# Side-chain changes in a minibinder against an Aquimonas DP-EP family protein

The starting design is a 63-residue minibinder with a three-stranded sheet and two helices, and it has no reliably modelled position on its target. That target is a DP-EP family protein from Aquimonas, or possibly one domain of it. All structures and binding outcomes here come from computation, not measurement.

Target sequence: MSQSISVSINGAFPDYGIAFSAEPSPVKQGKTETITYTMISRGFRIVGINVQRHPFDTSDQLTWAIPADQQSLILTDVNADPKQSIFCFEIVFSDTYGNQFSSKDPQVENDGIPPT

Starting binder sequence: DFERLYELMERNIPFEVYVNGELFFLYIYDGRSGVLYNFSDDPEERRYFRRFFRRFREWRRRR

Computed backbone of the complex, before any changes:
Amino acid sequence: MSQSISVSINGAFPDYGIAFSAEPSPVKQGKTETITYTMISRGFRIVGINVQRHPFDTSDQLTWAIPADQQSLILTDVNADPKQSIFCFEIVFSDTYGNQFSSKDPQVENDGIPPT
Amino acid sequence: DFERLYELMERNIPFEVYVNGELFFLYIYDGRSGVLYNFSDDPEERRYFRRFFRRFREWRRRR
């Protein structure tokens, strides 16, 4: 149904450390889950996400939104694909000075249909 | 030769891995994000897929 992950940032530009409270649990085949990343460190915004759907994937499995306050990233994962996959994406952040930086650690795993 | 595949993933280079002429893994990437697909139907290979990706994350963190 839903998963919540806190994002914390420490250090100083350009050497920010980015930590996530957990990795999302795999989304079971046939389920839709919302995975929300919430910024808990002051002075930072979530400004973007880089994720691409492969041309062979005909489902709209992973969609996203960033609310206007830029303090969260809301992923909606609709696992309708029979294949097991891991979506690797990049979350882009900004500090109060407009310096952008990113993390490639985020991922979402979609379980496939169990083998017969 | 997992380290070669990990370097491709880290450098955002797409790849396909075939076993016995059948597609096994597919990595796609557009320069900033990627998806790793497991085309195997075998339960053992599904666990292997998760282990492969976990080792990639560990390898990346140690660099």

Each mutant is made from the best design so far and compared with it. Residues belong to the binder unless identified as the target's.

## 1. L36R

L36 lies in the binder's third strand and has no contacts that can be assigned yet. Versus the starting design, L36R is predicted to bind worse. The placement remains uncertain, so no contact explains the decline, and the change is dropped.

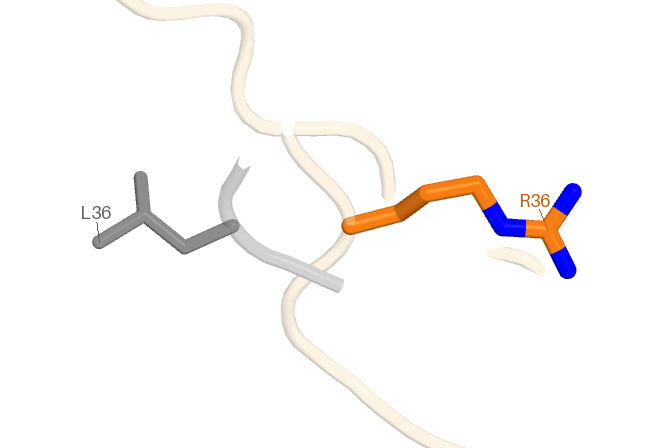
L36R, with the old binder overlaid on the new pose, the old side chain gray and the new one orange; target residues, blue in these close-ups, are too distant to be drawn. Here and below, any dashes link polar atoms that lie close in one sampled model; a bond that most other predictions lack is treated as absent in the text.

## 2. L36A

The same leucine, still without a known partner, is shortened to alanine. Grafting L36A onto the starting design greatly improves its predicted grip on the target. The binder now takes a definite position, with the backbone of A36 hydrogen-bonded to that of target I86, as between paired strands. A small side chain probably lets the strands approach more easily. L36A is carried forward.

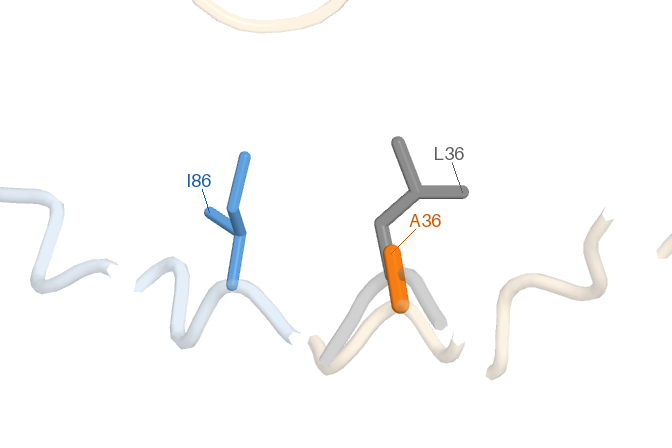
Close-up of L36A with target I86.

## 3. I28V and Y29T

In the second strand, I28 rests on target P55, while Y29 only grazes target Q52 and K104. Together, I28V and Y29T help predicted binding. V28 lies against both P55 and Q52 of the target, and T29 merely brushes the latter. Nearby, D30 and S33 gain hydrogen bonds to target Q52 and N50, respectively, and V35 meets target H54, although R46 loses its links to target D111 and G112.

The smaller, β-branched residues suit a strand and may let this region settle closer. Neither can be credited alone, and both are kept.

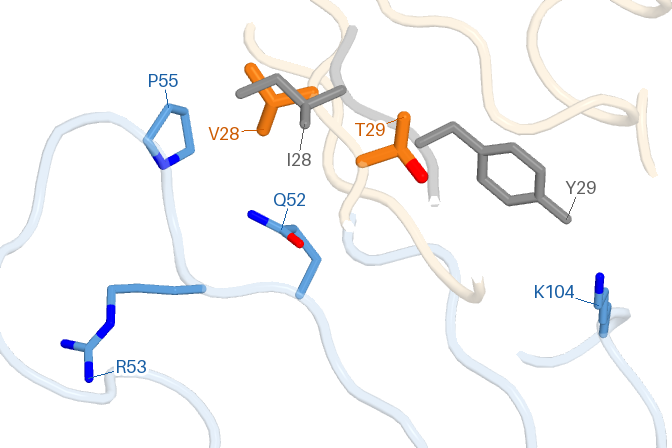
Close-up of I28V and Y29T with target Q52, R53, P55 and K104.

## 4. T29H

T29 makes only glancing contact with target Q52. Under T29H, predicted affinity falls sharply. Histidine is just as marginal a contact, but its neighbours shift: V28 trades packing on target Q52 for a backbone hydrogen bond, and the bonds from D30 to target Q52 and from S33 to target N50 disappear. Position 29 seems to act indirectly, with threonine supporting the local shape better than a ring does. T29 stays.

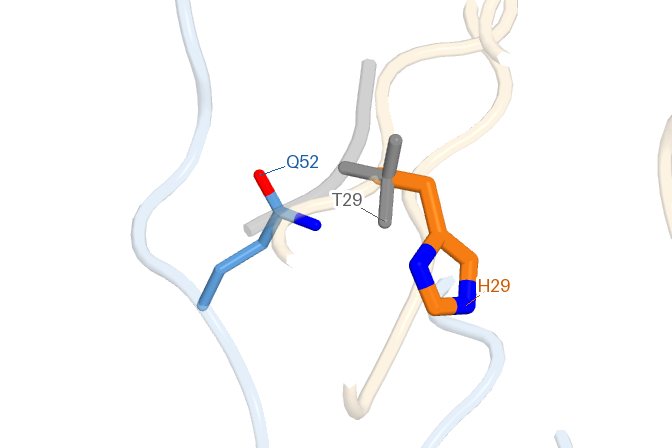
Close-up of T29H with target Q52.

## 5. F53R

F53, in the second helix, nestles against target I86, C88 and Q107 and makes a backbone hydrogen bond to the last of these. Introducing F53R greatly decreases predicted affinity. The binder no longer finds a dependable position, probably because a charged side chain is a poor substitute for a phenyl ring on this largely nonpolar patch. F53 is retained.

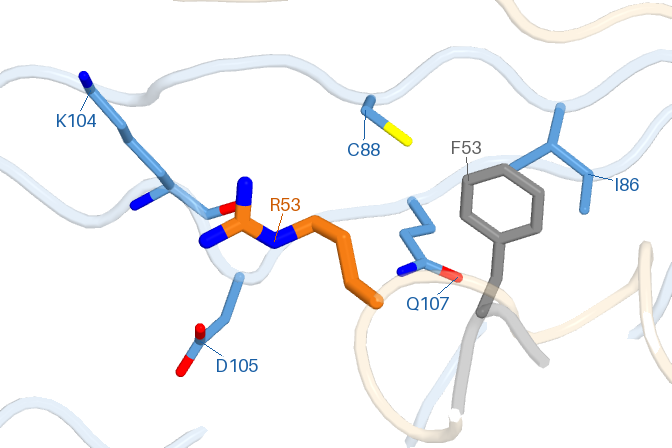
Close-up of F53R with target I86, C88, K104, D105 and Q107.

## 6. R32K

R32, in the loop before the third strand, lies against target N50 and hydrogen-bonds to it. The predicted effect of R32K on binding is about neutral. Lysine keeps the packing and the positive charge without the hydrogen bond, which suggests that this bond contributes little. The best design so far keeps R32.

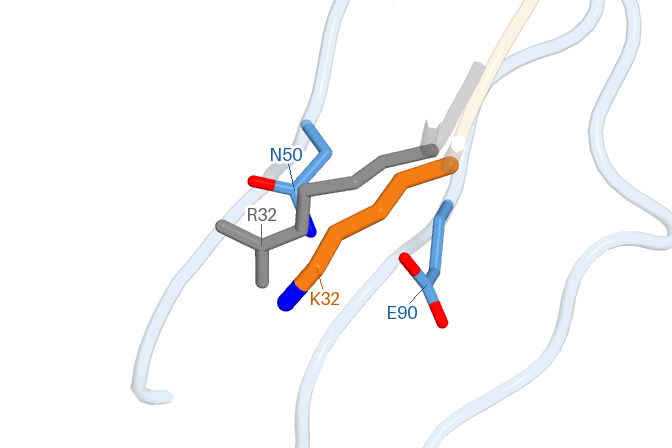
Close-up of R32K with target N50 and E90.

## 7. F53W

Tryptophan replaces the phenylalanine that contacts target I86, C88 and Q107. Versus the best design so far, F53W is predicted to bind far worse. W53 still covers target I86 and C88 but loses target Q107. Farther away, Y37 stops packing on target D81, and D41 on target K83. Aromatic character is apparently not enough, and the larger ring may displace the binder. The change is discarded.

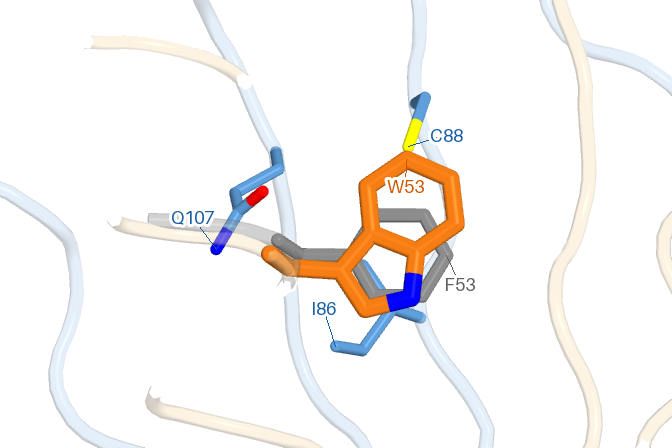
Close-up of F53W with target I86, C88 and Q107.

## 8. A36L and E45R

A36 pairs with the backbone of target I86, whereas E45, in the second helix, has no lasting target contact. Grafting on A36L and E45R loosens the predicted grip considerably. The backbone bond survives and R45 finds no steady partner. R46 regains target D111 and G112, but L26, V35 and D41 lose packing on target P55, H54 and K83, respectively. Bulk at position 36 is a plausible cause, given mutant 2, though the charge reversal could contribute. Neither change is kept.

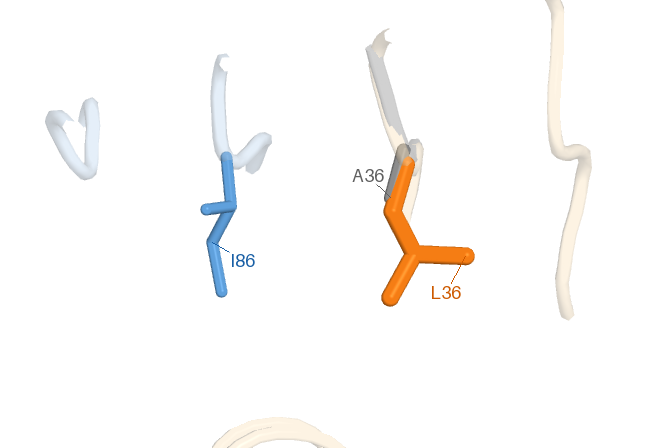
Close-up of A36L with target I86.

## 9. Y37F and R61K

Y37, in the third strand, sits among target H54, P55, F56, D81 and K83 and hydrogen-bonds to that aspartate. R61, near the end of the second helix, forms a salt bridge with target D105. The combination of Y37F and R61K hurts predicted binding.

F37 keeps target H54, P55 and F56 and gains target S85, but loses the aspartate and lysine. K61 hardly reaches target D105. Removing the hydroxyl and shortening the basic side chain each appear to cost a polar link, so either could be responsible. Both changes are dropped.

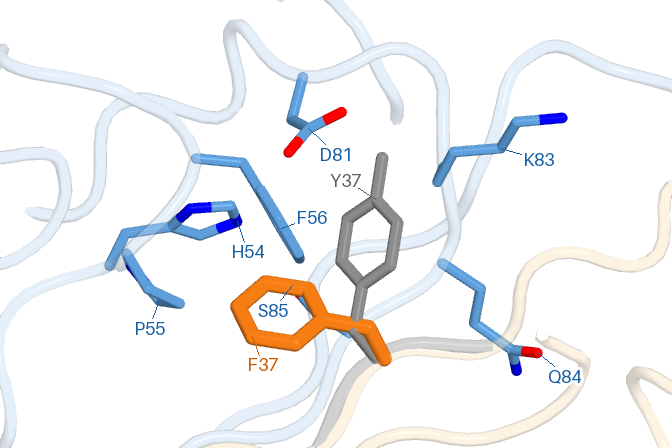
Close-up of Y37F with target H54, P55, F56, D81, K83, Q84 and S85.

## 10. A36L and Y37R

This mutant alters adjacent strand residues: A36, paired with target I86, and Y37, which bridges target H54, P55 and F56 to target D81 and K83. Under A36L and Y37R, predicted affinity goes down. The backbone pairing persists and R37 forms a salt bridge with target D81, but R37 and V35 both lose target P55, and F53 loses its bond to target Q107. The salt bridge seemingly cannot offset the missing ring, the added leucine, or both. The mutant is set aside.

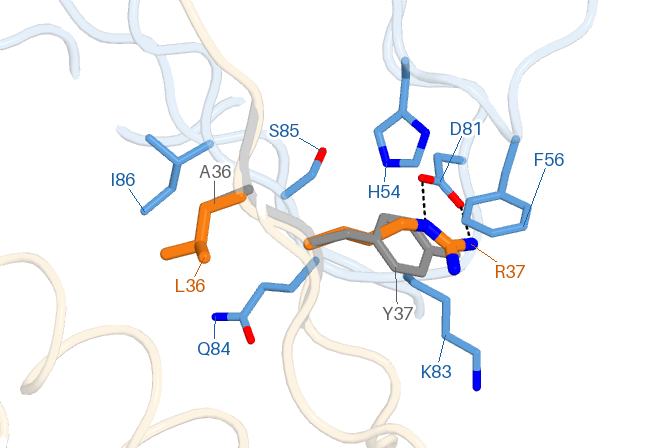
Close-up of Y37R and A36L with target H54, F56, D81, K83, Q84, S85 and I86.

## 11. N38T

N38, at the end of the third strand, packs against target Q84 and hydrogen-bonds to it through both backbone and side chain. Introducing N38T decreases predicted affinity. Threonine preserves the packing and backbone pairing but not the side-chain bond. R46 also loses its backbone bond to target Q84, while gaining links to target D111 and G112. The asparagine amide probably has a reach and geometry that the shorter hydroxyl cannot match. N38 stays.

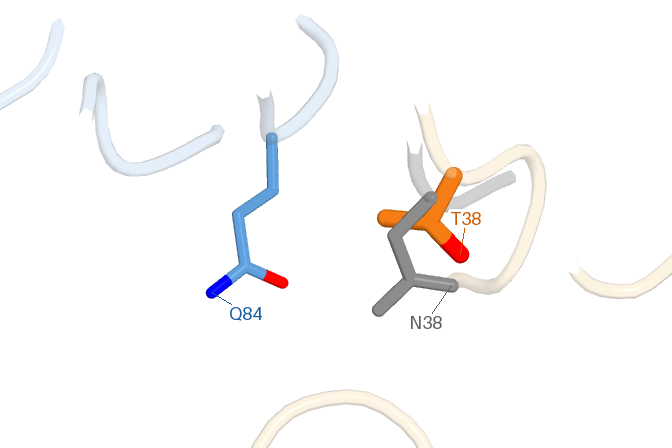
Close-up of N38T with target Q84.

## 12. V35S and F53R

V35, in the third strand, touches target Q52, H54, P55 and F87, and F53 covers target I86, C88 and Q107. The predicted effect of V35S with F53R is a large reduction in binding. With both nonpolar side chains made polar, the model cannot place the binder reliably. F53R does this by itself in mutant 5, so the cost of V35S is unknown. Neither is adopted.

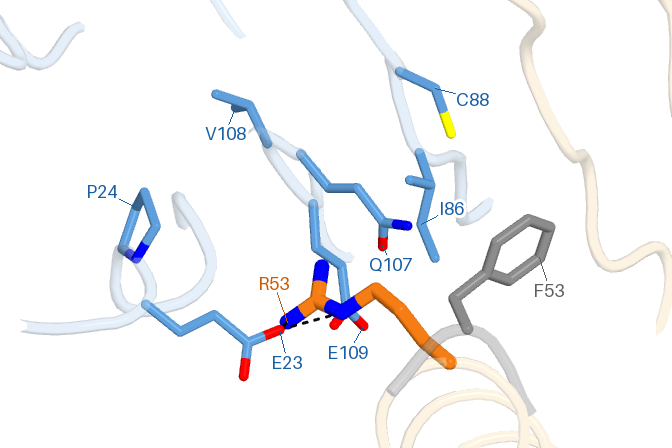
Close-up of F53R with target E23, P24, I86, C88, Q107, V108 and E109.

## 13. L26I

L26, in the second strand, leans on target P55 and F56. Versus the best design so far, L26I is predicted to bind better. Isoleucine touches only target F56. Elsewhere, R46 links to target D111 and G112, F49 packs on target S85, and F53 stops packing on target Q107.

The gained contacts also occur in poorer mutants, so they do not explain the result alone. A β-branched side chain may simply suit this strand better. L26I is carried forward.

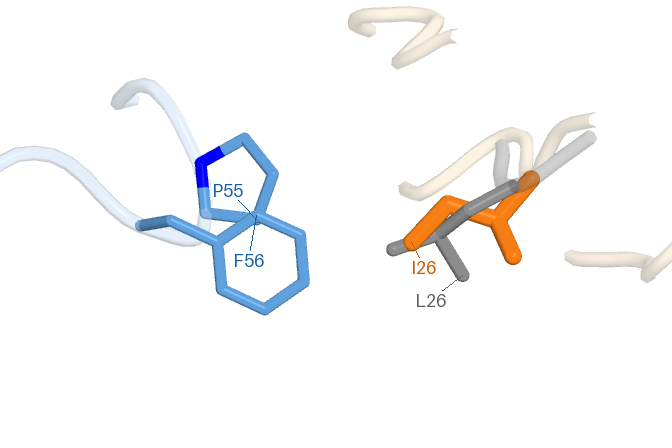
Close-up of L26I with target P55 and F56.

## 14. A36K

A36 engages target I86 only through its backbone. Grafting on A36K greatly loosens the predicted grip. Lysine keeps the backbone bond and stretches across target I86 and C88, while F53 loses its contact with target C88 and its bond to target Q107. A new salt bridge from R60 to target D105 does not compensate. The likely problem is that a long, charged side chain intrudes on the patch that F53 occupies. A36 is retained.

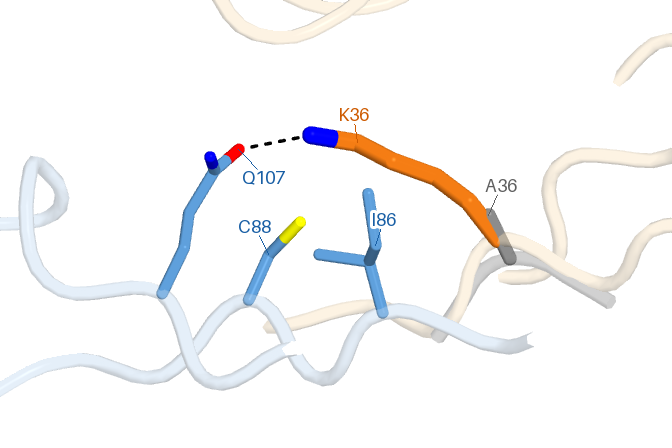
Close-up of A36K with target I86, C88 and Q107.

## 15. A36Y and N38W

A36 and N38 pair with the backbones of target I86 and Q84, and the N38 side chain adds a bond to the glutamine. Together, A36Y and N38W badly hurt predicted binding. Both backbone bonds remain and Y36 spreads over target I86 and C88, but W38 lacks the side-chain bond. In the preceding loop, D30 loses packing on target Q52, and R32 and S33 lose contacts with target N50. One or both rings may be levering that loop away. Neither is kept.

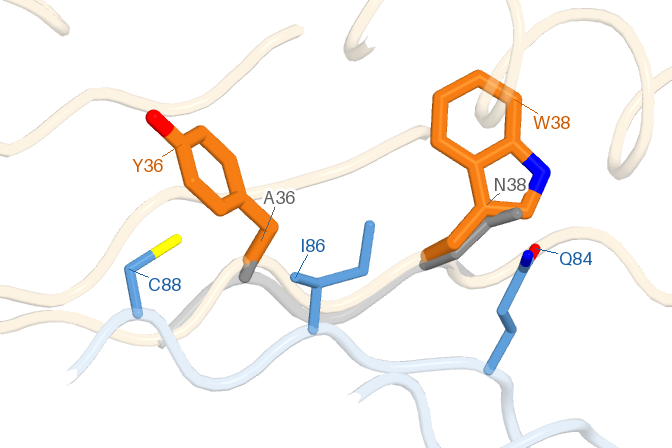
Close-up of A36Y and N38W with target Q84, I86 and C88.

## 16. A36S and R57L

A36 pairs with target I86. R57, in the second helix, packs on target E23 and Q107, forming a salt bridge with the first and a hydrogen bond with the second. Under A36S and R57L, predicted affinity goes down.

Serine keeps the backbone bond. L57 touches target E23, D105 and Q107 but cannot make arginine's polar links. R54 takes over the bridge to target E23, and R60 replaces R61 at target D105. Leucine probably suits this acidic surface poorly, although the serine hydroxyl may also carry a cost. Both changes are dropped.

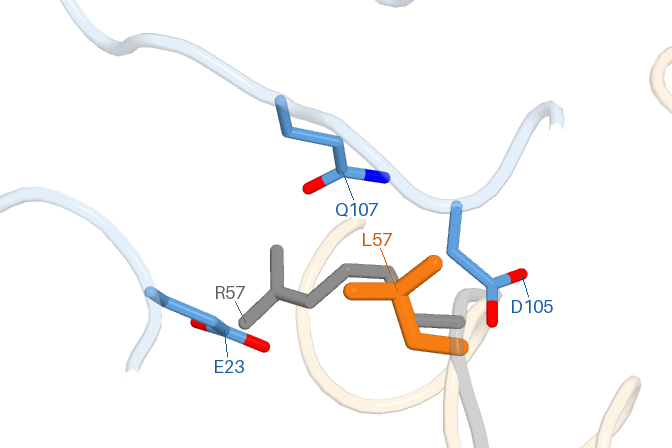
Close-up of R57L with target E23, D105 and Q107.

## 17. I26V

I26 rests against target F56. Introducing I26V leaves predicted affinity essentially unchanged. Valine makes the same contact, consistent with β-branching mattering more here than one extra carbon. The best design so far keeps I26.

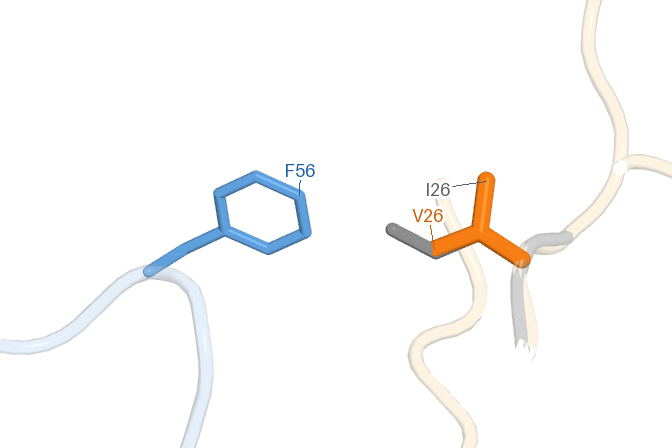
Close-up of I26V with target F56.

## 18. F53Y and R57D

F53 lies on target I86 and C88, with a backbone bond to target Q107. One helical turn away, R57 links to target E23 and Q107. The predicted effect of F53Y with R57D is a large reduction in binding. Y53 hydrogen-bonds to the backbone of target P24 and packs on target I86, Q107 and E109, leaving target C88. D57 puts a negative charge beside target E23, where there was a salt bridge. Repulsion and the shifted ring are both plausible causes, and neither change is kept.

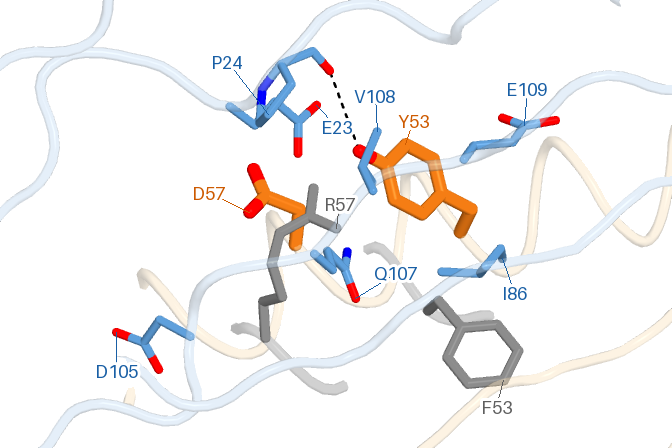
Close-up of F53Y and R57D with target E23, P24, I86, D105, Q107, V108 and E109.

## The best design and what the target favors

The best design overall is mutant 13, which carries L26I, I28V, Y29T and L36A. It has a confidently modelled interface and is predicted to bind far better than the starting design.

Final binder sequence: DFERLYELMERNIPFEVYVNGELFFIYVTDGRSGVAYNFSDDPEERRYFRRFFRRFREWRRRR

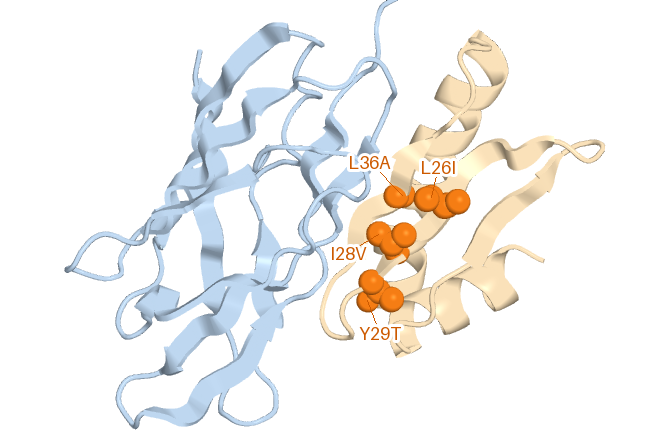
The whole final complex, with the target pale blue, the binder pale orange and the side chains that differ from the start as orange spheres.

The predictions favor a binder that pairs a strand with the target, here through backbone bonds from G34, A36 and N38 to target C88, I86 and Q84. Alanine does best among the residues tried at position 36, leaving room for phenylalanine at 53 to cover target I86 and C88. Asparagine at 38 adds a side-chain bond to target Q84.

Around target Q52, P55 and F56, the models favor compact, β-branched residues: isoleucine or valine at 26, and valine at 28 together with threonine at 29. V35 also packs here, and Y37 offers both a ring for target H54 and F56 and a hydroxyl for target D81. Arginines at 46, 50, 57 and 61 meet target D111, E109, E23 and D105, although none is tested alone. Position 32 accepts arginine or lysine.

The predictions argue against long or bulky residues at 36, histidine at 29, threonine at 38, and arginine or tryptophan at 53. Less certainly, because these changes come in pairs, they also disfavor replacing Y37 or removing the positive charge at 57, especially by placing an acid next to target E23.